Designing an antibody Fv against the addiction module toxin RelE from Planctomycetota

Target sequence: MAYRVEIDRQALKVMAGLPNKIQRQIAERIDSLADDPFPPDAEQIKGQVDIRRIRSGDYRIAYTIRKNILCVLVLRIGDRKDFYRYFDR

Starting heavy chain (HC) and light chain (LC), each numbered sequentially: VH: EVQLQQSGAELVRPGASVKLSCTASGFTITKYYMHWVKQRPEQGLEWIGRIYPGDGNTEYDPSFQGKATITADTSSNTAYLELSSLTSEDTAVYYCTRDPYRFGLGLAYWGQGTSVTVSS VL: DIQMTQSPASLSASVGETVTITCRASGNIDGFLAWYQQKQGKSPQLLVYNAKVLEDGVPSRFSGSGSGTQYSLKINSLQPEDFGSYYCQHADQYSPYTFGGGTKLEVK

The predicted pose of the binder on its target:
């Protein structure tokens, strides 16, 4: 069963600002979530019950799953150095 | 290999309706937005609208509201464009298209186009 | 709704020249812009998405740039196969996919 994939507008802007090869790699990882939103490298973000994270090279992709409407929503895209600061308190 | 095969040319009278088809191979249409684009002779491209066949959701350019109806049949992997109340302004080539990714970003795959001629 | 204004409407150039086609949006589109090439009698082909990402198989002499409301497609060292029509498009997941009016690139 396939999921719809939506990307937060700000996450799309971050992706659009990246080098072409990196952008393409990230886009392909995100696209694959439609077939399997629970890939082996998916981990829950500490302190964020409904948010998961996957990897693409040095980049991290945070997303949530709306099972009732079969939708994956990508929330954030960032370099691993800066990615977790968004979620820090 | 992704392919979009469109139905053949149509010659129709003003006031009639026509229904064009676009059969996909190499992917399952329930997983992607399917788009339709109009090009009148010697004119540019006009986006008509799209459907997400997975849930049936549609979106149209406002200029095509009431003119165009986009549907899909998931069992035949086919999208449709119906045009109603045809006039000479509807004489055009109509393309079906798909984005490169399930989340969009542009129109990467194009059918061969279907010519519709509205003749009095 | 976003309107896309493309210029020039037509352009004559010689093989080996560098040309630039521009596209202006009526409001900020945040880089959600695609470029297409259409050769006479053929379906359009995607060249660029997200303003600057080349589609697979597109020669590196093509480049997209811009931000906000102003965008450009540059073709370095024009080749004979590059003549045809070019279109920009606002391609945002949450908005209508509005096209620009097109640019016809002709051999001088």
């Amino acid at each position: 069963m396939a999921y719809r994939v939506e990307i937060d507008r700000q996450a799309l802007k971050v992706m659009a600002g990246l080098p072409n090869k990196i952008q393409r790699q990230i886009a392909e990882r995100i696209d694959s979530l439609a077939d399997d939103p629970f890939p082996p490298d998916a981990e829950q973000i500490k302190g964020q019950v409904d948010i998961r994270r996957i990897r693409s090279g040095d980049y991290r992709i945070a997303y949530t799953i709306r099972k009732n409407i079969l939708c994956v929503l990508v929330l954030r895209i960032g370099d691993r150095k800066d990615f977790y600061r968004y979620f820090d308190r | 290999e992704v392919q979009l095969q469109q139905s053949g040319a149509e010659l129709v009278r003003p006031g009639a309706s026509v229904k064009l088809s676009c059969t996909a191979s190499g992917f399952t249409i329930t997983k992607y937005y399917m788009h339709w684009v109009k090009q009148r002779p010697e004119q540019g491209l006009e986006w008509i609208g799209r459907i997400y066949p997975g849930d049936g959701n549609t979106e149209y350019d406002p200029s095509f509201q009431g003119k165009a109806t986009i549907t899909a049949d998931t069992s035949s992997n086919t999208a449709y464009l119906e045009l109603s109340s045809l006039t000479s302004e509807d004489t055009a080539v109509y393309y079906c298209t798909r984005d490169p990714y399930r989340f969009g970003l542009g129109l990467a795959y194009w059918g061969q186009g279907t010519s519709v001629t509205v003749s009095s | 709704d976003i309107q896309m204004t493309q210029s020039p409407a037509s352009l004559s150039a010689s093989v080996g020249e560098t040309v630039t086609i521009t596209c202006r949006a009526s409001g900020n589109i945040d880089g959600f812009l695609a470029w297409y090439q259409q050769k006479q009698g053929k379906s359009p082909q995607l060249l660029v998405y997200n303003a600057k990402v080349l589609e697979d198989g597109v020669p590196s002499r093509f480049s997209g740039s811009g931000s906000g409301t102003q965008y450009s497609l540059k073709i370095n060292s024009l080749q004979p196969e590059d003549f045809g029509s070019y279109y920009c498009q606002h391609a945002d997941q949450y908005s209508p996919y509005t096209f620009g009016g097109g640019t016809k690139l002709e051999v001088k």

The structures here are models, and every effect on binding is a prediction drawn from them, not a measurement.

1. With LC I29R in place, the binder is predicted to match the incumbent, the best design so far, which is the starting Fv. The isoleucine in CDR-L1 only grazes target R9, and the arginine finds no lasting partner. The position seems peripheral, and the swap is dropped.

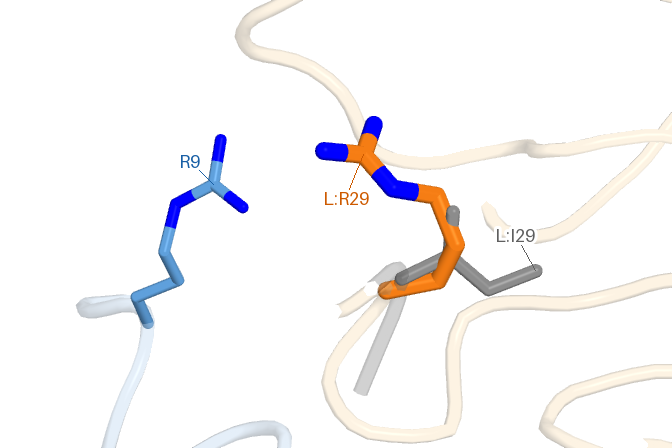
LC I29R near target R9, with the old side chain gray, the new one orange and target residues blue. Only one of the repeated predictions is pictured each time, with dashes for its possible hydrogen bonds; the discussion ignores those that don't recur across predictions.

2. Consider LC Q93Y, which is expected to leave binding about the same. The CDR-L3 glutamine hydrogen-bonds to the backbone of target V5 and I7, whereas tyrosine merely brushes V5. Those bonds appear dispensable, perhaps because water can replace them. The incumbent stays.

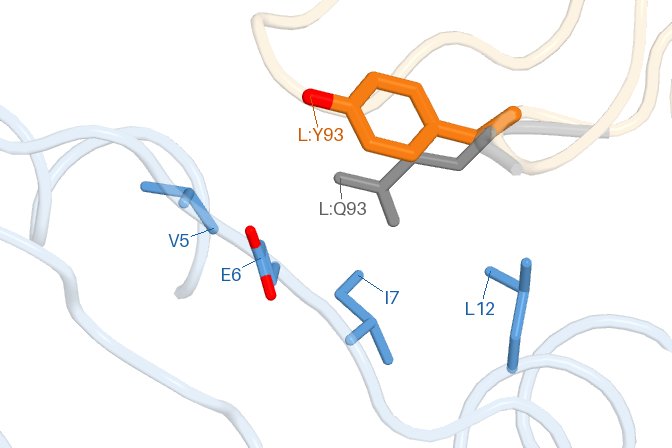
LC Q93Y with target V5, E6, I7 and L12.

3. This variant combines LC D30Y and LC S95E, and is modelled to bind about as tightly as the incumbent. In CDR-L1, tyrosine still lies against target K13 but gives up the aspartate's salt bridges to R9 and K13. In CDR-L3, glutamate bridges to target R9 where serine had no stable contact. Loss and gain may cancel, and neither swap is kept.

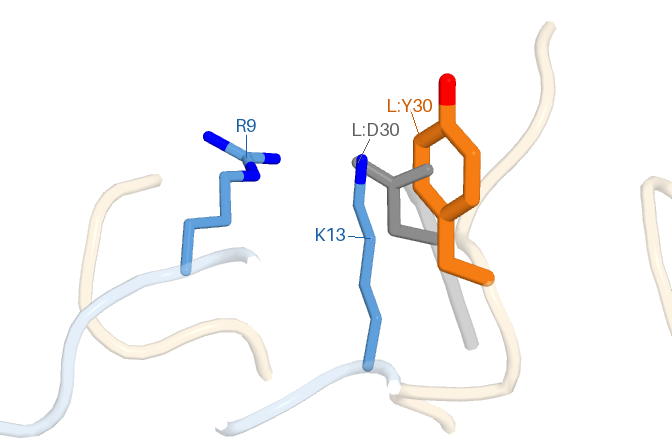
LC D30Y with target R9 and K13.

4. The binder is changed by LC F32L, and the predicted result is stronger binding. Both side chains pack from CDR-L1 against target R9 and L12, so the contacts do not explain the gain. The smaller leucine may simply fit this helix better than a flat ring. This variant becomes the incumbent.

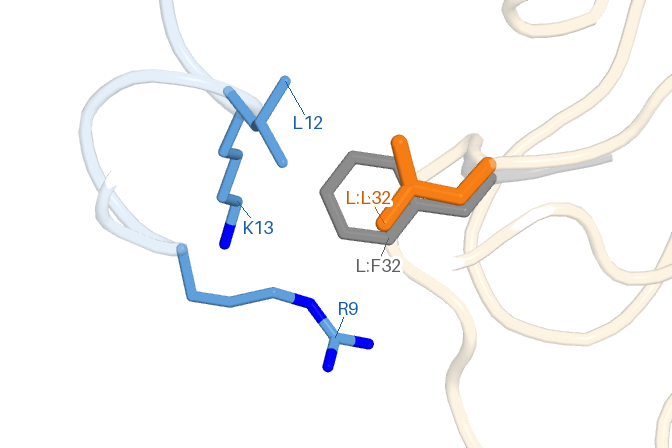
LC F32L with target R9, L12 and K13.

5. With HC F103H and LC S95E in place, the binder is predicted to outbind the incumbent. The CDR-H3 histidine keeps phenylalanine's packing against target V5, I7, A27, I30 and D31, and adds a hydrogen bond to the A27 backbone. LC E95 again supplies a salt bridge to target R9. Elsewhere, HC L105 gains contact with target M15, and LC Q93 loses its bond to target V5. Either swap could be responsible, and both carry forward.

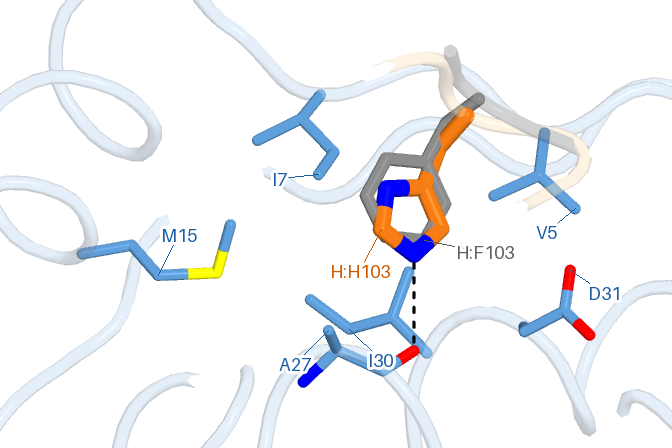
HC F103H with target V5, I7, M15, A27, I30 and D31.

6. Consider HC H103F with LC V53N, a pair expected to weaken binding. Phenylalanine keeps the packing but loses the bond to target A27. In CDR-L2, valine rests against target N20, Q23 and R24; asparagine touches N20 and hydrogen-bonds to Q23, but leaves R24. This variant alone cannot separate the two effects, and the incumbent stays.

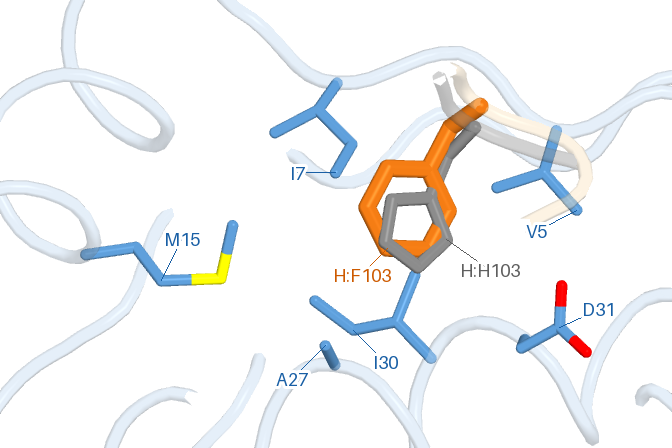
HC H103F with target V5, I7, A27, I30 and D31.

7. Here LC V53N is evaluated alone, and the modelled binder is looser than the incumbent. Asparagine lies against target N20 and Q23 but again loses R24. Even polar residues have nonpolar stretches, which valine probably covers better. This swap could account for the previous loss too, and it is dropped.

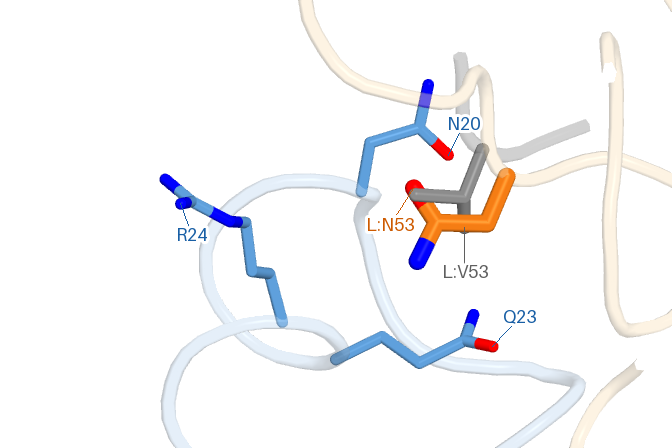
LC V53N with target N20, Q23 and R24.

8. The binder is changed by HC D55E, HC Y101K and LC D30R, and predicted binding falls sharply. Before the swaps, HC D55 in CDR-H2 pairs with target R4, HC Y101 in CDR-H3 packs against target A27, E28 and D31, and LC D30 pairs with target K13. The variant cannot be placed reliably, so its contacts are unknown. Repulsion between the new arginine and target K13 is one possible cause. All three swaps are discarded.

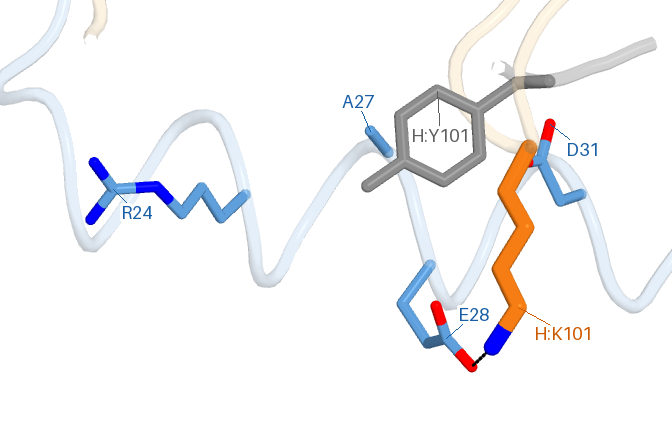
HC Y101K with target R24, A27, E28 and D31.

9. With HC H103F, LC L54I and LC Q93I in place, the binder is predicted to outbind the incumbent. Phenylalanine covers the same largely hydrophobic patch, so histidine's bond to target A27 is evidently not essential. LC 54 in CDR-L2 still binds target R24 through its own backbone, which either side chain allows. LC 93 goes from glancing contacts to no stable ones, while LC E95 now also packs against target R9. No single cause stands out, and all three swaps carry forward.

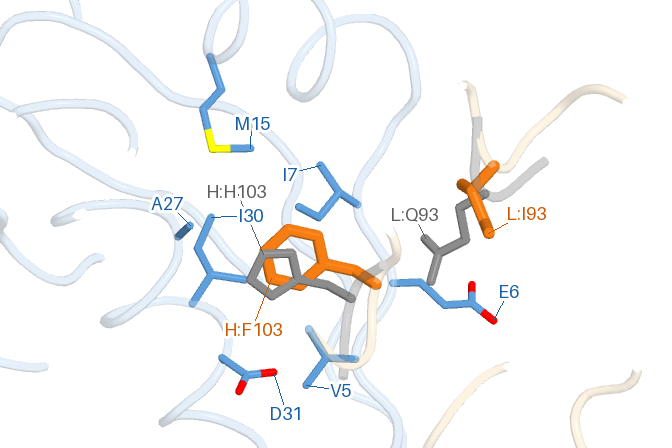
HC H103F and LC Q93I with target V5, E6, I7, A27, I30 and D31.

10. Consider LC L32I, which is expected to worsen binding. Both isomers pack against target L12, so the contacts offer no clear reason. Isoleucine branches closer to the backbone and may fit less comfortably. Leucine stays.

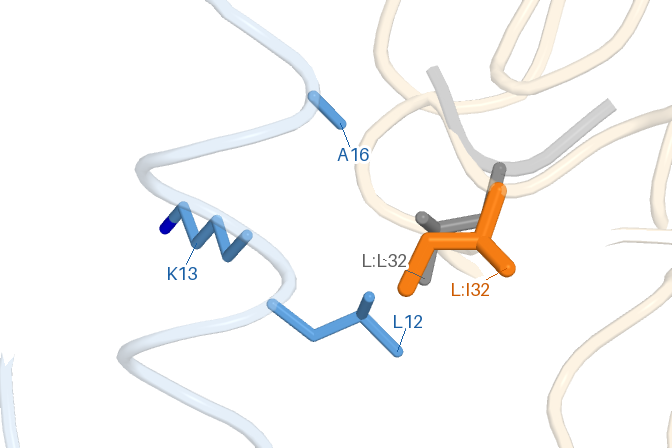
LC L32I with target L12, K13 and A16.

11. Next comes LC L32M, and the modelled binder is looser than the incumbent. Methionine keeps target L12 and also reaches K13, while LC E95 stops packing against target R9. With phenylalanine and isoleucine also trailing leucine, shape seems to matter here beyond hydrophobicity. The swap is dropped.

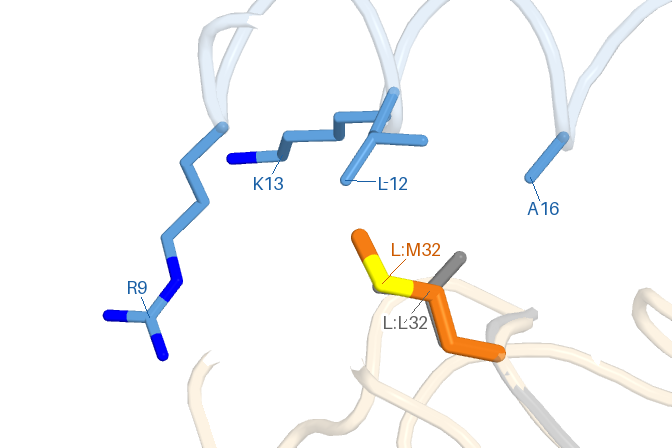
LC L32M with target R9, L12, K13 and A16.

12. The binder is changed by LC N50I and LC D92G, and a large loss of binding is predicted. In CDR-L2, isoleucine keeps the contact with target A16 but cannot make asparagine's hydrogen bond to Q23. In CDR-L3, glycine removes a salt bridge to target R9, although LC D30 picks one up. The lost polar contacts or glycine's flexibility could be responsible. Neither swap is kept.

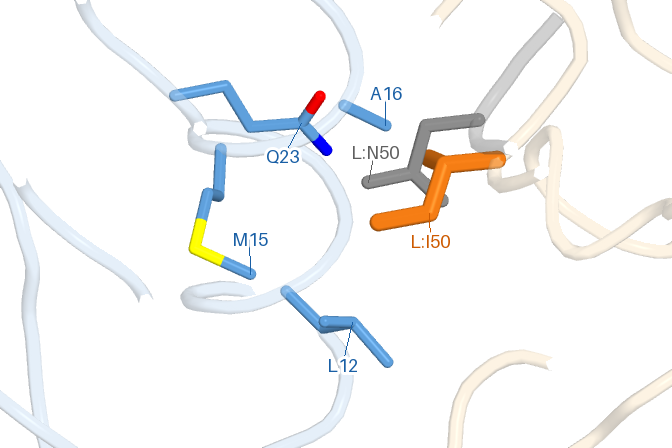
LC N50I with target L12, M15, A16 and Q23.

13. With HC L105F and LC L32E in place, the binder is predicted to fall far below the incumbent. The CDR-H3 phenylalanine extends leucine's contact with target M15 to include L12, while the glutamate largely loses its hold on L12. A charge beside this hydrophobic patch is probably costly, though the larger ring may also crowd it. The incumbent stays.

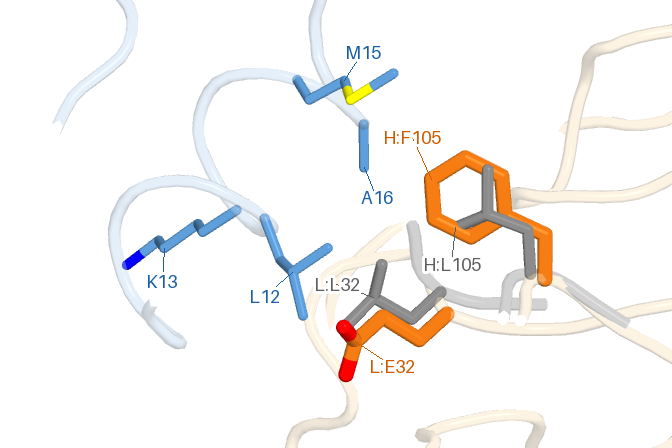
HC L105F and LC L32E with target L12, K13, M15 and A16.

14. Consider HC Y101H with LC D92V, which together are expected to leave binding about the same. Histidine keeps tyrosine's packing against target A27 and D31, loses E28 and gains a hydrogen bond to D31. Valine gives up the salt bridge to target R9, and LC D30 again steps in. That bridge thus seems replaceable, and its loss alone is unlikely to explain variant 12. Neither swap is kept.

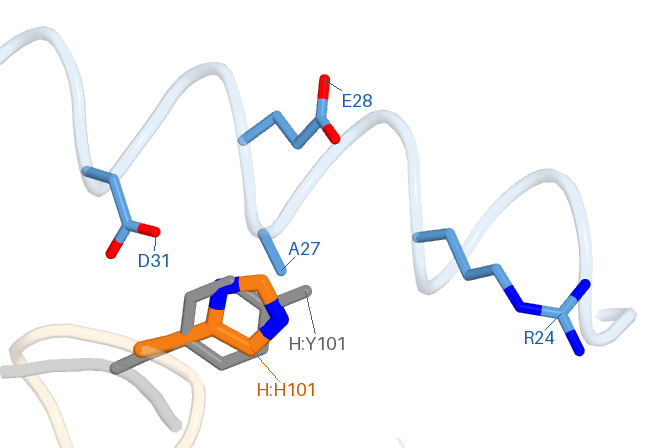
HC Y101H with target R24, A27, E28 and D31.

15. This variant pairs HC Y101L with HC L105T, and is modelled to bind far more loosely than the incumbent. Leucine retains only target A27 of tyrosine's partners, and threonine leaves target M15 and just grazes L12. Neighboring HC R102 also loses its backbone hydrogen bond to target D31. The smaller side chains may leave CDR-H3 poorly seated. Both are discarded.

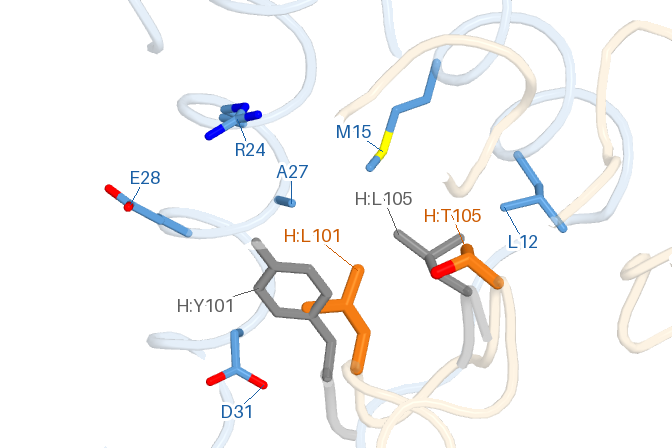
HC Y101L and HC L105T with target L12, M15, A27, E28 and D31.

16. The binder is changed by HC K31I and LC D30W, and the predicted result is stronger binding. In CDR-H1, packing shifts from target A2 to Y3. Tryptophan gives up the salt bridge to target K13 but still lies against it, plausibly along the lysine's carbon chain. LC K52 also gains packing against target N20. Added nonpolar contact may explain the gain, though neither swap is isolated. Both are kept.

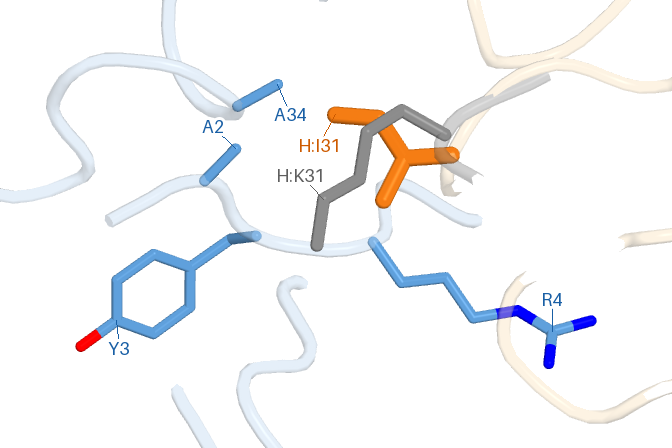
HC K31I with target A2, Y3, R4 and A34.

Variant 16 is the best design overall, with a confidently modelled interface and far better predicted binding than the start. It carries HC K31I and LC D30W, F32L, L54I, Q93I and S95E.

Final sequences: VH: EVQLQQSGAELVRPGASVKLSCTASGFTITIYYMHWVKQRPEQGLEWIGRIYPGDGNTEYDPSFQGKATITADTSSNTAYLELSSLTSEDTAVYYCTRDPYRFGLGLAYWGQGTSVTVSS VL: DIQMTQSPASLSASVGETVTITCRASGNIWGLLAWYQQKQGKSPQLLVYNAKVIEDGVPSRFSGSGSGTQYSLKINSLQPEDFGSYYCQHADIYEPYTFGGGTKLEVK

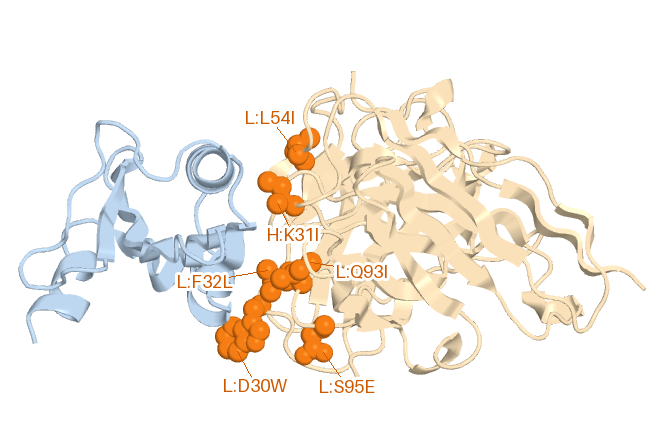
The final complex, with the target pale blue, the binder pale orange and side chains that differ from the start as orange spheres.

The predictions favor a ring at HC 103, phenylalanine or histidine, against target I7, A27, I30 and D31, with another ring beside it at HC 101. They favor leucine at LC 32 against target L12, the only gain traced to a single swap, and valine over asparagine at LC 53. HC L105 against target M15, HC I31 against target Y3 and LC W30 against target K13 complete the packing, though none is tested alone.

The favored design surrounds this packing with complementary polar groups. HC R102 pairs with target D31 and D35, HC D55 with target R4, and LC D92 and E95 with target R9. LC N50 hydrogen-bonds to target Q23, and LC Y94 to the backbone of target I7. LC 29 and 93 appear tolerant.

The predictions argue against phenylalanine, isoleucine or methionine at LC 32. On the weaker evidence of combined swaps, they also discourage charge at LC 32, positive charge at LC 30 or HC 101, shrinking HC 101 and 105 together, and removing the polar side chains of both LC 50 and 92.